Scientist: An arginine on one of the target's helices stands out, forming a salt bridge with our binder beside a hydrophobic patch. The target is a DNA polymerase beta domain protein region from an unclassified Roseiflexus, and the binder is an 81-residue minibinder.

Target: MTSVEIRINDVLGAEPGIAAVLLFGSAVRGRLRPDSDIDVATLFEHSAIPGIEERLALRQRLEEAVQRDVDLIVLNDAPTILAFQALRYGRLIACPRPRVYHEFVMRLVTEYADFKRIRKPIEDALIRRSMLQ

Starting binder: SEEEEDKEIVKLSKEEIKLFKKLYEKVKKKVDEKEELDPLIKTLFEIAKMYYKKMIKDGELTKKELREFIIALEMLKEMLK

Folding the sequences together gives this model.
């Protein structure tokens, strides 16, 4: 775990209701330049989703901890494509509430599959078999 | 409602269990071959494994669990191509 990841986890470990934390963008691929923003994605349990003022304060605390600008994404209400990219190409650095995270991932990939019109051949085969019975 | 339908129990036939076992094992083999997995693949495999174990133990899943199991396996198959 890098120094940046440790500092992010220290700040976010104090936040109530954190379910998962991901780091994504250039920081994940080892291309973090001195002037690059750090892309952080957070997931909260439903009852703890922060409002606008709380998100601004959290971003400021993160920026103070890592001494860079932080682009903070709250996955709970992020666009599906952005959330999918964060999960696919990011790194999970904390997951205190795995059930909340798993439920989010299944909702996200279901929405993503519908958006991309990805076929479900396994499901189709099961439906076809049931109809022949 | 959809929520009530999601809780409905689906008892899987021996043939259906064999199909899912075969699909799961193909995915597991590809996962085992990877040195490093992105967090989405890791999480989807954890979910698929959880439902696989329940299917083997109980011979049944809820409708929601079965749908999620199918989606996880199909997404993993696509992503691990």
């Amino acid at each position: 775990m890098t120094s940046v990841e440790i500092r992010i986890n220290d700040v976010l470990g104090a936040e109530p209701g954190i379910a998962a934390v991901l780091l994504f963008g250039s920081a994940v691929r080892g291309r973090l330049r001195p002037d690059s923003d750090i892309d952080v994605a957070t997931l909260f349990e439903h009852s703890a989703i922060p409002g606008i003022e709380e998100r601004l304060a959290l971003r400021q605390r993160l920026e103070e901890a890592v001494q860079r600008d932080v682009d903070l994404i709250v996955l709970n209400d992020a666009p599906t494509i952005l959330a999918f990219q964060a999960l696919r190409y990011g790194r999970l650095i904390a997951c205190p509430r795995p059930r909340v995270y798993h439920e989010f991932v299944m909702r996200l990939v279901t929405e993503y599959a519908d958006f991309k019109r990805i076929r479900k051949p396994i499901e189709d085969a099961l439906i076809r078999r049931s109809m022949l019975q | 409602s959809e929520e009530e339908e999601d809780k409905e129990i689906v008892k899987l036939s021996k043939e259906e269990i064999k199909l899912f076992k075969k699909l799961y094992e193909k995915v597991k083999k590809k996962v085992d071959e990877k040195e490093e997995l992105d967090p989405l693949i890791k999480t989807l495999f954890e979910i698929a494994k959880m439902y696989y174990k329940k299917m083997i133990k109980d011979g049944e899943l809820t409708k929601k669990e079965l749908r999620e199991f199918i989606i996880a396996l199909e997404m993993l198959k696509e992503m691990l191509k």

Colleague: That is the target's Arg88, paired with the binder's Asp38. The binder's third and fourth helices make most of the contacts. All structures here, and all verdicts on binding, are computed rather than measured.

Scientist: Each round modifies the best design so far. The binder's Phe20 rests on the target's Leu126, while its Glu74 touches Lys120 and Ile122 and hydrogen-bonds to the latter's backbone. Does F20Y+E74I strengthen the hold?

Colleague: No, predicted binding stays roughly where it was. Tyr20 has no steady contact, Ile74 keeps only Ile122, and the binder's Ile70 loses that residue. Glu74's hydrogen bond seems dispensable here. The starting design stays.

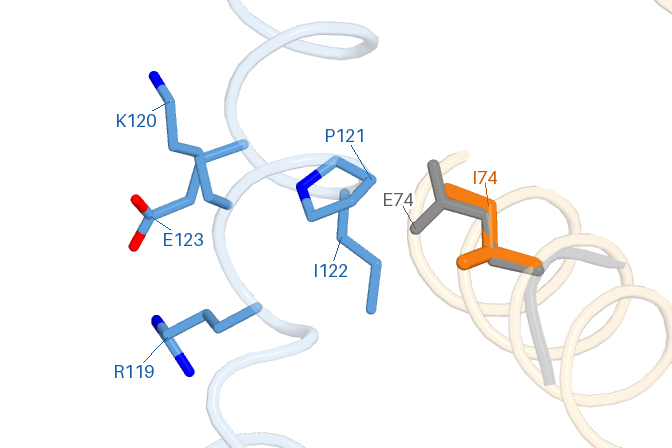
E74I near the target's Lys120 and Ile122, with the old side chain gray, the new one orange and target residues blue. Throughout, dashed lines are the polar contacts of just the one model drawn; the text follows the consensus of the predictions, so the two can differ.

Scientist: In the third helix, Glu46 hydrogen-bonds to the target's His102, and Ile47 lies against His102 and Met106. What would you anticipate from E46D+I47V+E74H?

Colleague: A large predicted decline, with no reliable placement of the binder. Shortening both Glu46 and Ile47 may pull them out of reach, though His74 could also contribute.

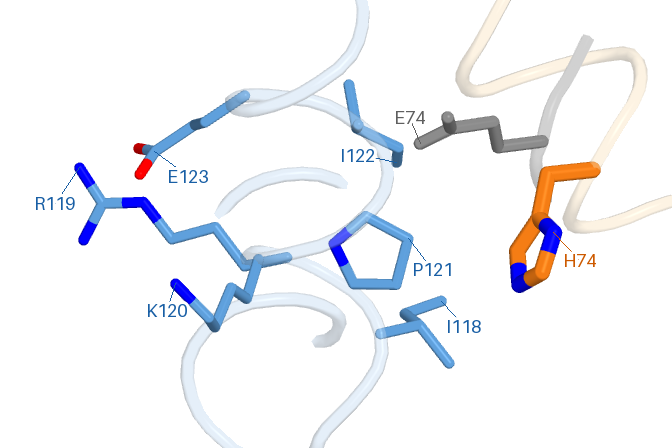
E74H beside the target's Lys120 and Ile122.

Scientist: Suppose I47H+E74N replaces those same contacts, with the target's His102 and Met106 and with its Lys120 and Ile122. What happens?

Colleague: Predicted binding decreases sharply, and the docking is uncertain. A polar histidine may suit Met106 poorly, but I can't separate that from Asn74.

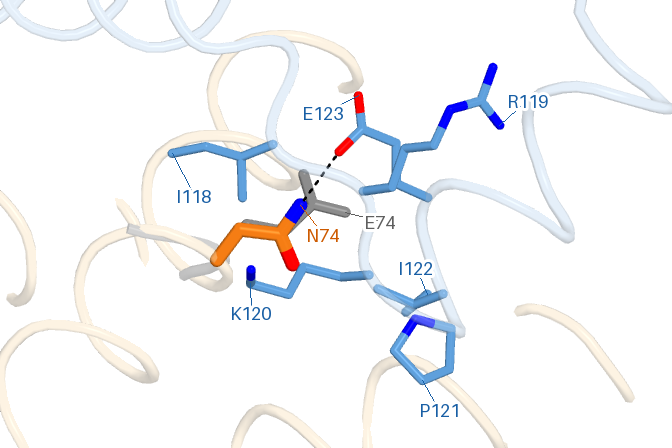
E74N with the target's residues Ile118 through Glu123.

Scientist: The binder's Ile71 sits against the target's Met106 and Thr110. Does changing it along with Phe20 and Ile47, as F20Y+I47L+I71V, sacrifice strength?

Colleague: Yes, strength is predicted to fall, and no dependable arrangement emerges. Leucine moves a branch and valine removes a carbon, so the fit around Met106 may be sensitive to shape.

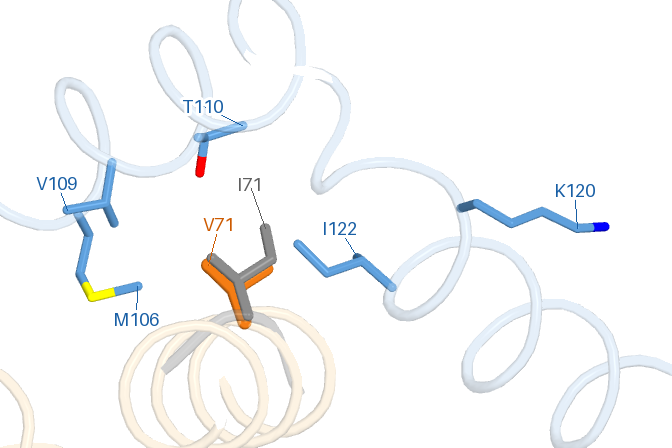
I71V near the target's Met106, Val109 and Thr110.

Scientist: The binder's Leu44 covers the target's Val105 and Val109. Where does L44Q+E46Y, which also replaces His102's hydrogen-bond partner, stand against the best design so far?

Colleague: Far behind in the prediction, without a trustworthy pose. Glutamine's amide would find no hydrogen-bond partner on two valine side chains, and Tyr46 may add crowding.

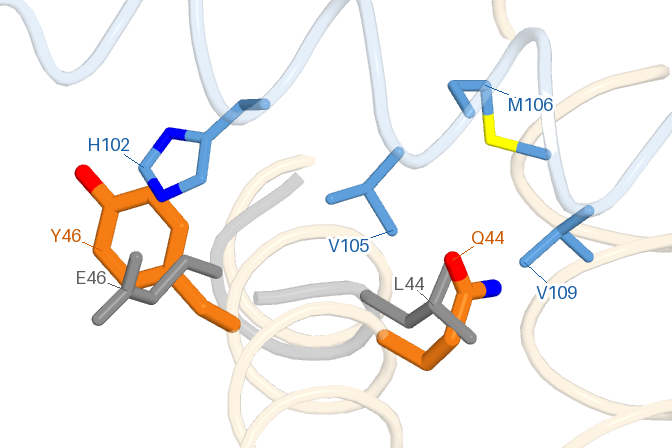
L44Q+E46Y facing the target's His102, Val105 and Val109.

Scientist: Up, down or flat for E16I+L44V+E46H? It changes those two positions plus Glu16, which grazes the target's Leu126 and Ser130.

Colleague: Predicted well down, with the binder's position unresolved. Valine is hydrophobic but may be too short at 44; the other substitutions cloud that reading.

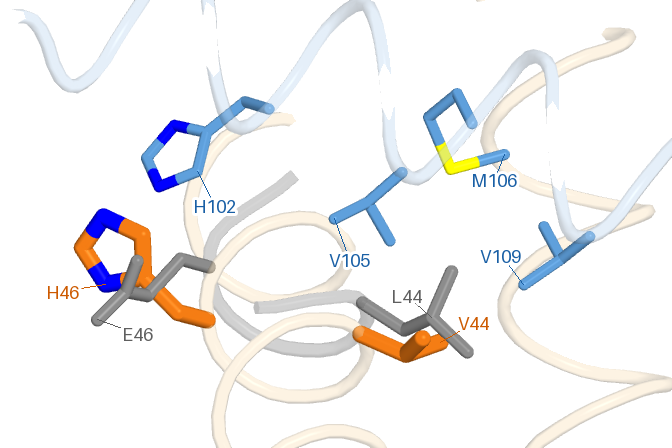
L44V+E46H opposite the target's His102, Met106 and Val109.

Scientist: The binder's Leu19 brushes the target's Leu126 and Arg129, and its Glu68 leans on Met106. Does L19E+E68I tighten binding?

Colleague: No, it is expected to weaken. Isoleucine looks a natural neighbour for methionine, but no convincing complex forms, so contacts offer no explanation.

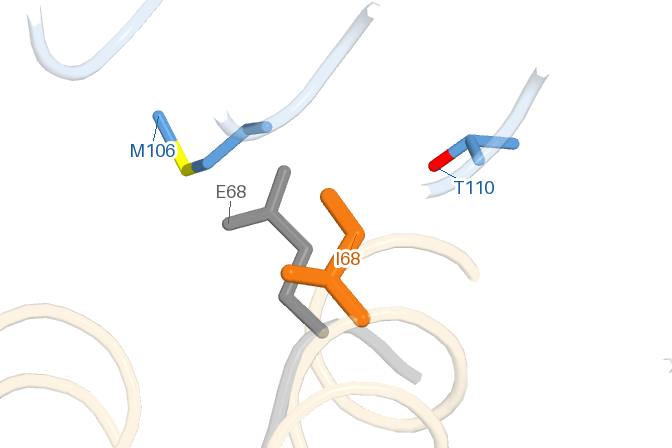
E68I near the target's Met106 and Thr110.

Scientist: The binder's Ile70 touches the target's Ile122, Glu123 and Leu126. What would you expect from L44I+I70V+E74T, which also changes Leu44 over the valines and Glu74 by Ile122?

Colleague: A predicted decline. Ile44 keeps Val109 but loses Val105, Val70 only skims Leu126, and Thr74 retains just Ile122. Thinner packing at both patches probably accounts for it.

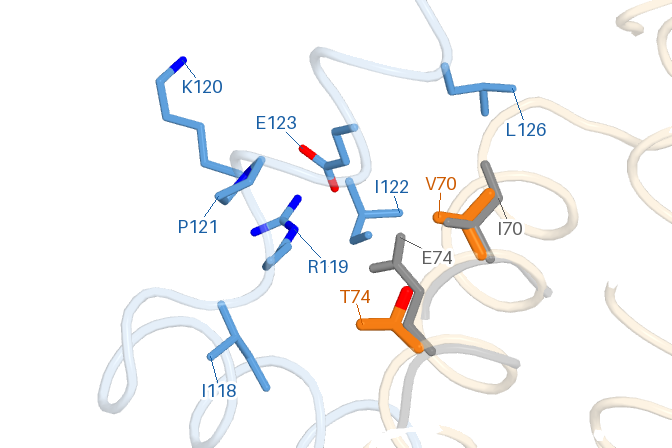
I70V+E74T by the target's Ile122, Glu123 and Leu126.

Scientist: Pro39, early in the third helix, nestles against the target's Leu22, Gly90, Arg91 and Leu92. What happens with P39W+I70L, changing Ile70 again?

Colleague: Predicted binding stays put. Trp39 touches Arg91 and Leu92, and Leu70 keeps Ile122. The binder's Glu16 gains Arg129 and its Ala72 gains Met106, perhaps offsetting the lost contacts. Neither substitution is kept.

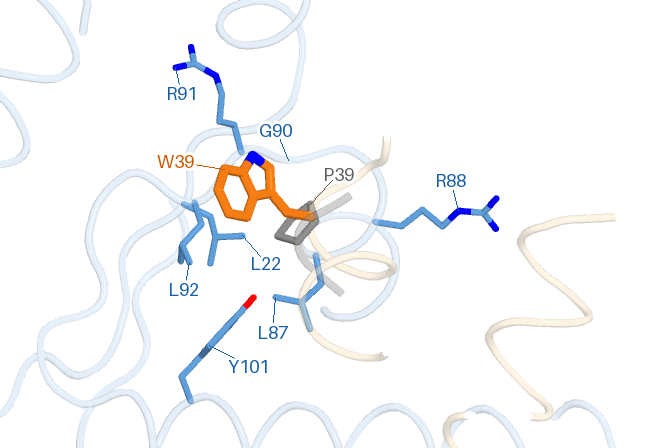
P39W beside the target's Arg91 and Leu92.

Scientist: Does L44I+E68I+I70F cost strength? The old residues meet the target's two valines, Met106 and the Ile122 patch, respectively.

Colleague: Yes, the modelled loss is large, and the binder has no reliable position. All three replacements are hydrophobic, which suggests that greasiness cannot substitute for fit.

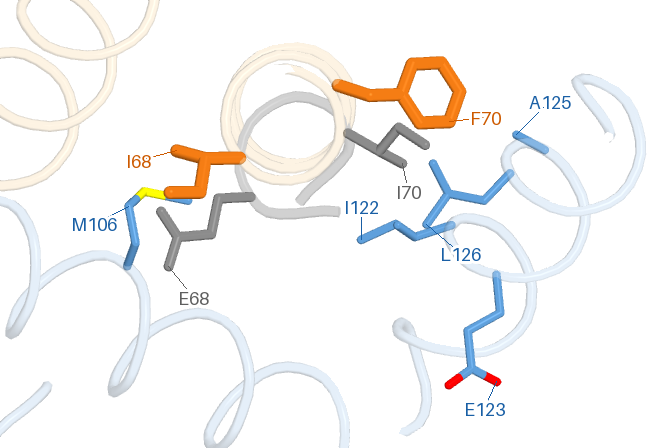
E68I+I70F near the target's Met106, Ile122 and Leu126.

Scientist: Back to Leu19, at the fringe by the target's Arg129, and Glu68, on its Met106. Where does L19F+E68K stand?

Colleague: Behind, as predicted binding goes. Phe19 finds no steady partner, while Lys68 keeps Met106 and adds a salt bridge to the target's Glu103. The contacts don't explain the loss, and an extra charge pair is no guarantee of improvement.

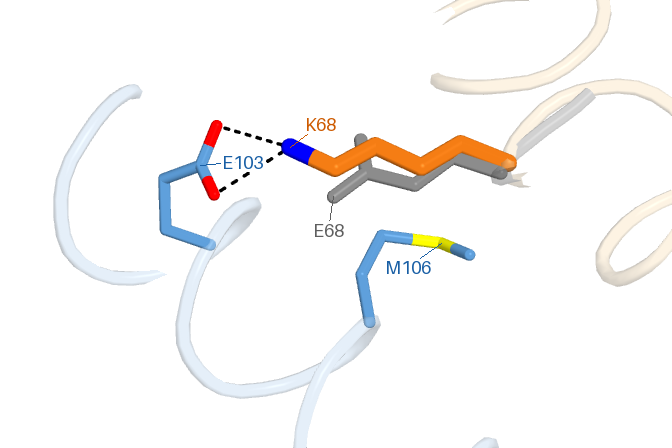
E68K with the target's Glu103 and Met106.

Scientist: The binder's Leu40 fits against the target's Phe84, Leu87 and Arg88, with a backbone hydrogen bond to Leu87. Up, down or flat for L40M+E46I+I70M, changing Glu46 and Ile70 too?

Colleague: Down, by the prediction, with no secure docking. Flexible methionines may fill these spaces less well than branched side chains, and Ile46 cannot hydrogen-bond to His102 through its side chain.

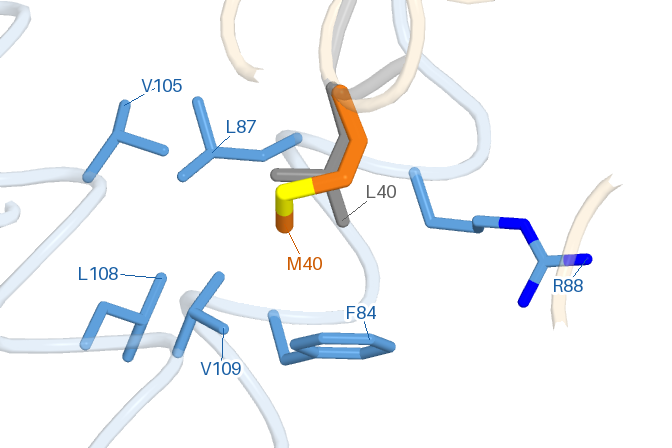
L40M among the target's Phe84, Leu87 and Arg88.

Scientist: Phe20 still rests on the target's Leu126, and Pro39 on Leu22 and Gly90 through Leu92. Does F20Y+P39N strengthen the hold?

Colleague: Yes, predicted binding is far stronger, and this becomes the best design so far. The binder shifts. Asn39 hydrogen-bonds to the target's Tyr101 and Leu87 backbone, and makes a backbone-to-backbone bond with Arg88. Tyr20 merely grazes Ala125. The binder's Ile47 takes over Val105 from Leu44, and Ala72 reaches Met106.

Unlike proline, asparagine offers a backbone NH and a side-chain amide, which probably anchor this end of the helix. F20Y brought no gain in earlier combinations, though neither substitution appears alone.

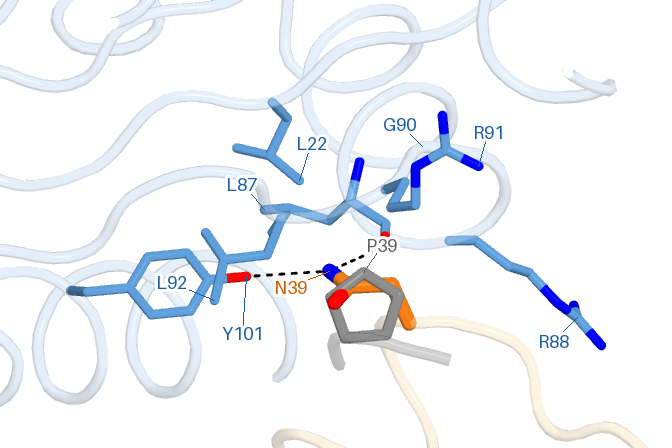
P39N beside the target's Leu87, Arg88 and Tyr101.

Scientist: With both carried forward, Leu19 just brushes the target's Arg128, and Glu68 still meets Met106. What would you anticipate from L19V+E68V?

Colleague: A steep predicted decline. Val19 has no lasting contact, and Val68 keeps Met106. The binder's Lys64 gains a salt bridge to Glu103 and its Leu66 reaches Arg129, but Ile47 loses Val105. That loss may matter, as may valine's poor helix-forming tendency.

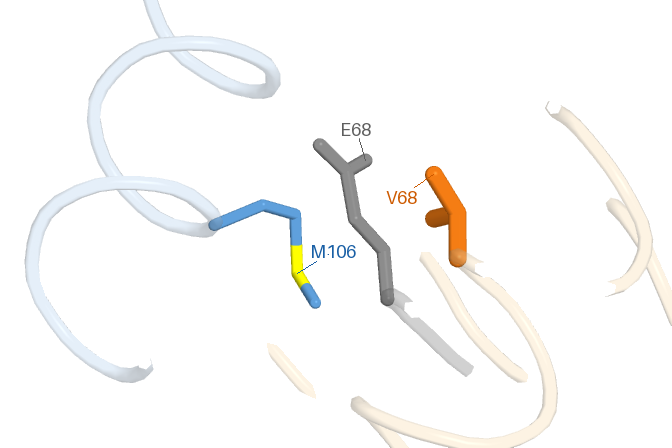
E68V next to the target's Met106.

Scientist: The binder's Glu8, Leu23 and Met50 have no steady target contact in this pose. What happens with E8K+L23A+M50E?

Colleague: Predicted binding increases, and all three carry forward into the new best design so far. Lys8 and Ala23 remain without steady partners, and Glu50 only brushes the target's His102. These contacts hardly explain the gain; the binder's own packing or charge distribution might.

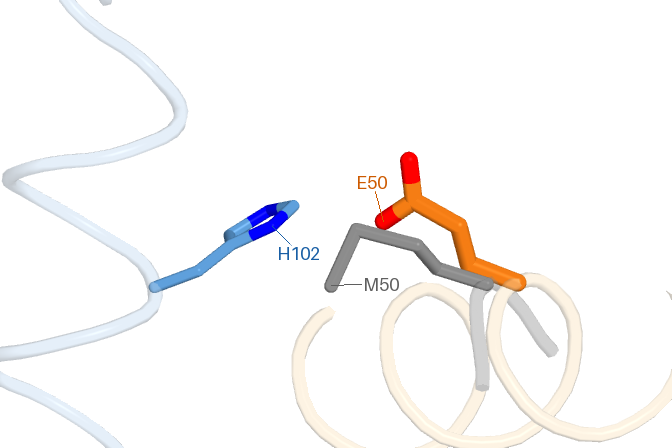
M50E near the target's His102.

Scientist: Now the binder's Arg67 lies on the target's Leu126, Ile71 on Met106, Thr110 and Ile122, and Glu74 on Ile122. Does R67S+I71W+E74I sacrifice strength?

Colleague: Yes, the prediction is weaker, and the binder shifts. Ser67 loses Leu126. Trp71 keeps Thr110 and Ile122 and reaches Ala113 and Arg119, but leaves Met106. Ile74 adds Leu126, and the binder's Leu19 finds Leu132. The new contacts apparently don't repay those surrendered.

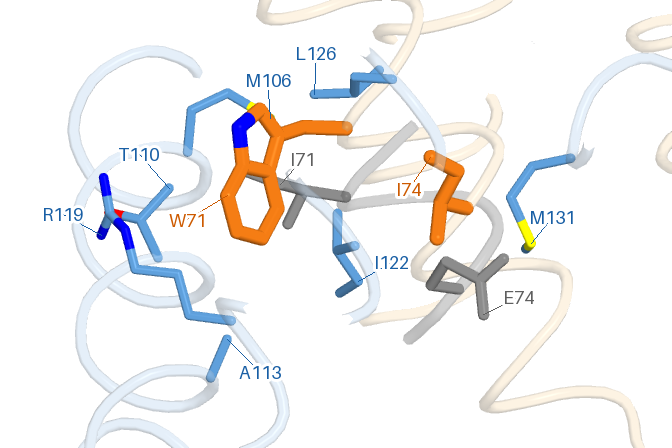
I71W+E74I among the target's Thr110, Ala113, Arg119, Ile122 and Leu126.

Scientist: Where does L19E+I71W stand? Leu19 has no steady partner, and Ile71 spans the target's Met106, Thr110 and Ile122.

Colleague: Behind, in modelled binding. Glu19 stays unengaged, the binder's Ile70 gains Leu126, and Trp71 again trades Met106 for Ala113 and Arg119. Seeing that twice suggests the large ring fits poorly, although Glu19 may share the blame.

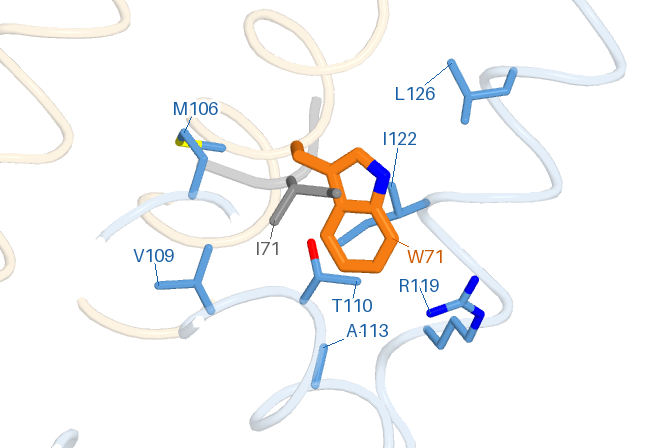
I71W near the target's Met106, Thr110, Ala113 and Arg119.

Scientist: The binder's Glu5 has no steady contact, Leu44 touches the target's Val109, and Glu50 skims His102. Up, down or flat for E5L+L44I+E50A?

Colleague: Predicted sharply down. The pose shifts, and none of the new residues holds a contact. The binder's Asn39 loses its bonds to Arg88 and Tyr101, and its Thr43 leaves Tyr101. Isoleucine's branch near the backbone may unseat this helix, which would fit the other declines involving L44I.

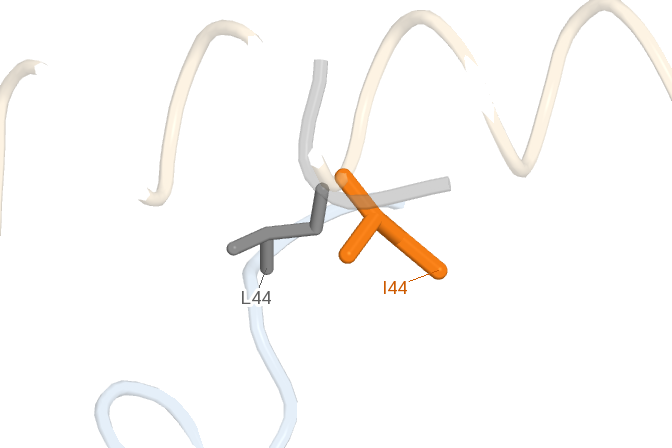
L44I, with the old binder laid onto the new pose and no target residue close enough to draw.

Scientist: The binder's Val10 touches the target's Arg129, and Glu68 its Met106. Leu40 contacts Phe84, Leu87, Arg88 and Val109, keeping its backbone bond to Leu87. Does V10T+L40K+E68P strengthen binding?

Colleague: No, predicted binding is much weaker, in a different pose. Thr10 loses Arg129, and Pro68 meets Ala113 instead of Met106. Lys40 touches Leu87 and hydrogen-bonds to the Leu87 and Gly90 backbones, but abandons Phe84, Arg88 and Val109. A charge in that hydrophobic spot and a proline within a helix are both plausible causes.

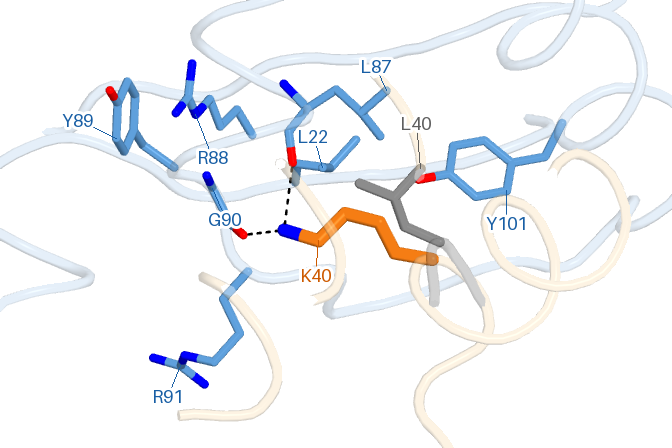
L40K near the target's Leu87 and Gly90, with the old binder laid onto the new pose.

Scientist: Which design comes out best overall?

Colleague: The one carrying E8K+F20Y+L23A+P39N+M50E. It is predicted to bind far better than the start, with a confidently modelled interface.

Final binder: SEEEEDKKIVKLSKEEIKLYKKAYEKVKKKVDEKEELDNLIKTLFEIAKEYYKKMIKDGELTKKELREFIIALEMLKEMLK

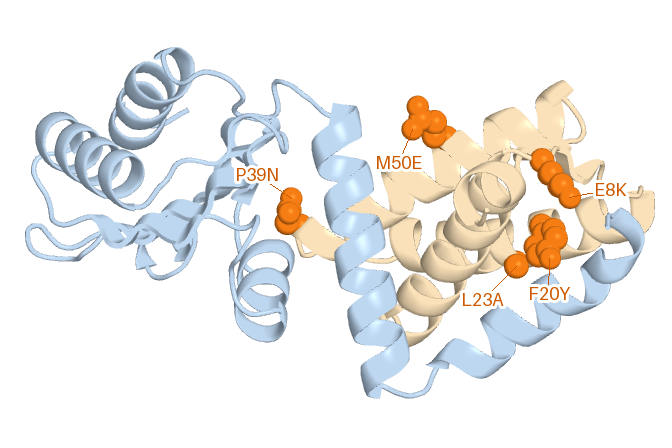
The final complex, with the target pale blue, the binder pale orange and side chains that differ from the start as orange spheres.

Scientist: So what does this target want from a binder?

Colleague: The predictions favor a polar anchor beside closely fitted hydrophobic packing. The binder's Asp38 pairs with the target's Arg88, while Asn39 hydrogen-bonds to Leu87, Arg88 and Tyr101. Leucines suit binder positions 40 and 44, facing the target's Phe84 and Val109, and isoleucines suit 47 and 71, around its Met106.

In support, the binder's Thr43 meets the target's Tyr101 and Val105, Met75 meets Phe84, Val109 and Tyr112, Ile70 and Glu74 cover Ile122, and Glu16 pairs with Arg129. Position 70 appears to tolerate leucine, and 74 isoleucine.

The predictions favor keeping the binder's Glu46 and Glu68, since every variant replacing either declines. They argue against polar or charged residues in the hydrophobic centre, beta-branching at 44, tryptophan at 71 and proline at 68. Because substitutions always come in groups, each of these preferences remains an inference.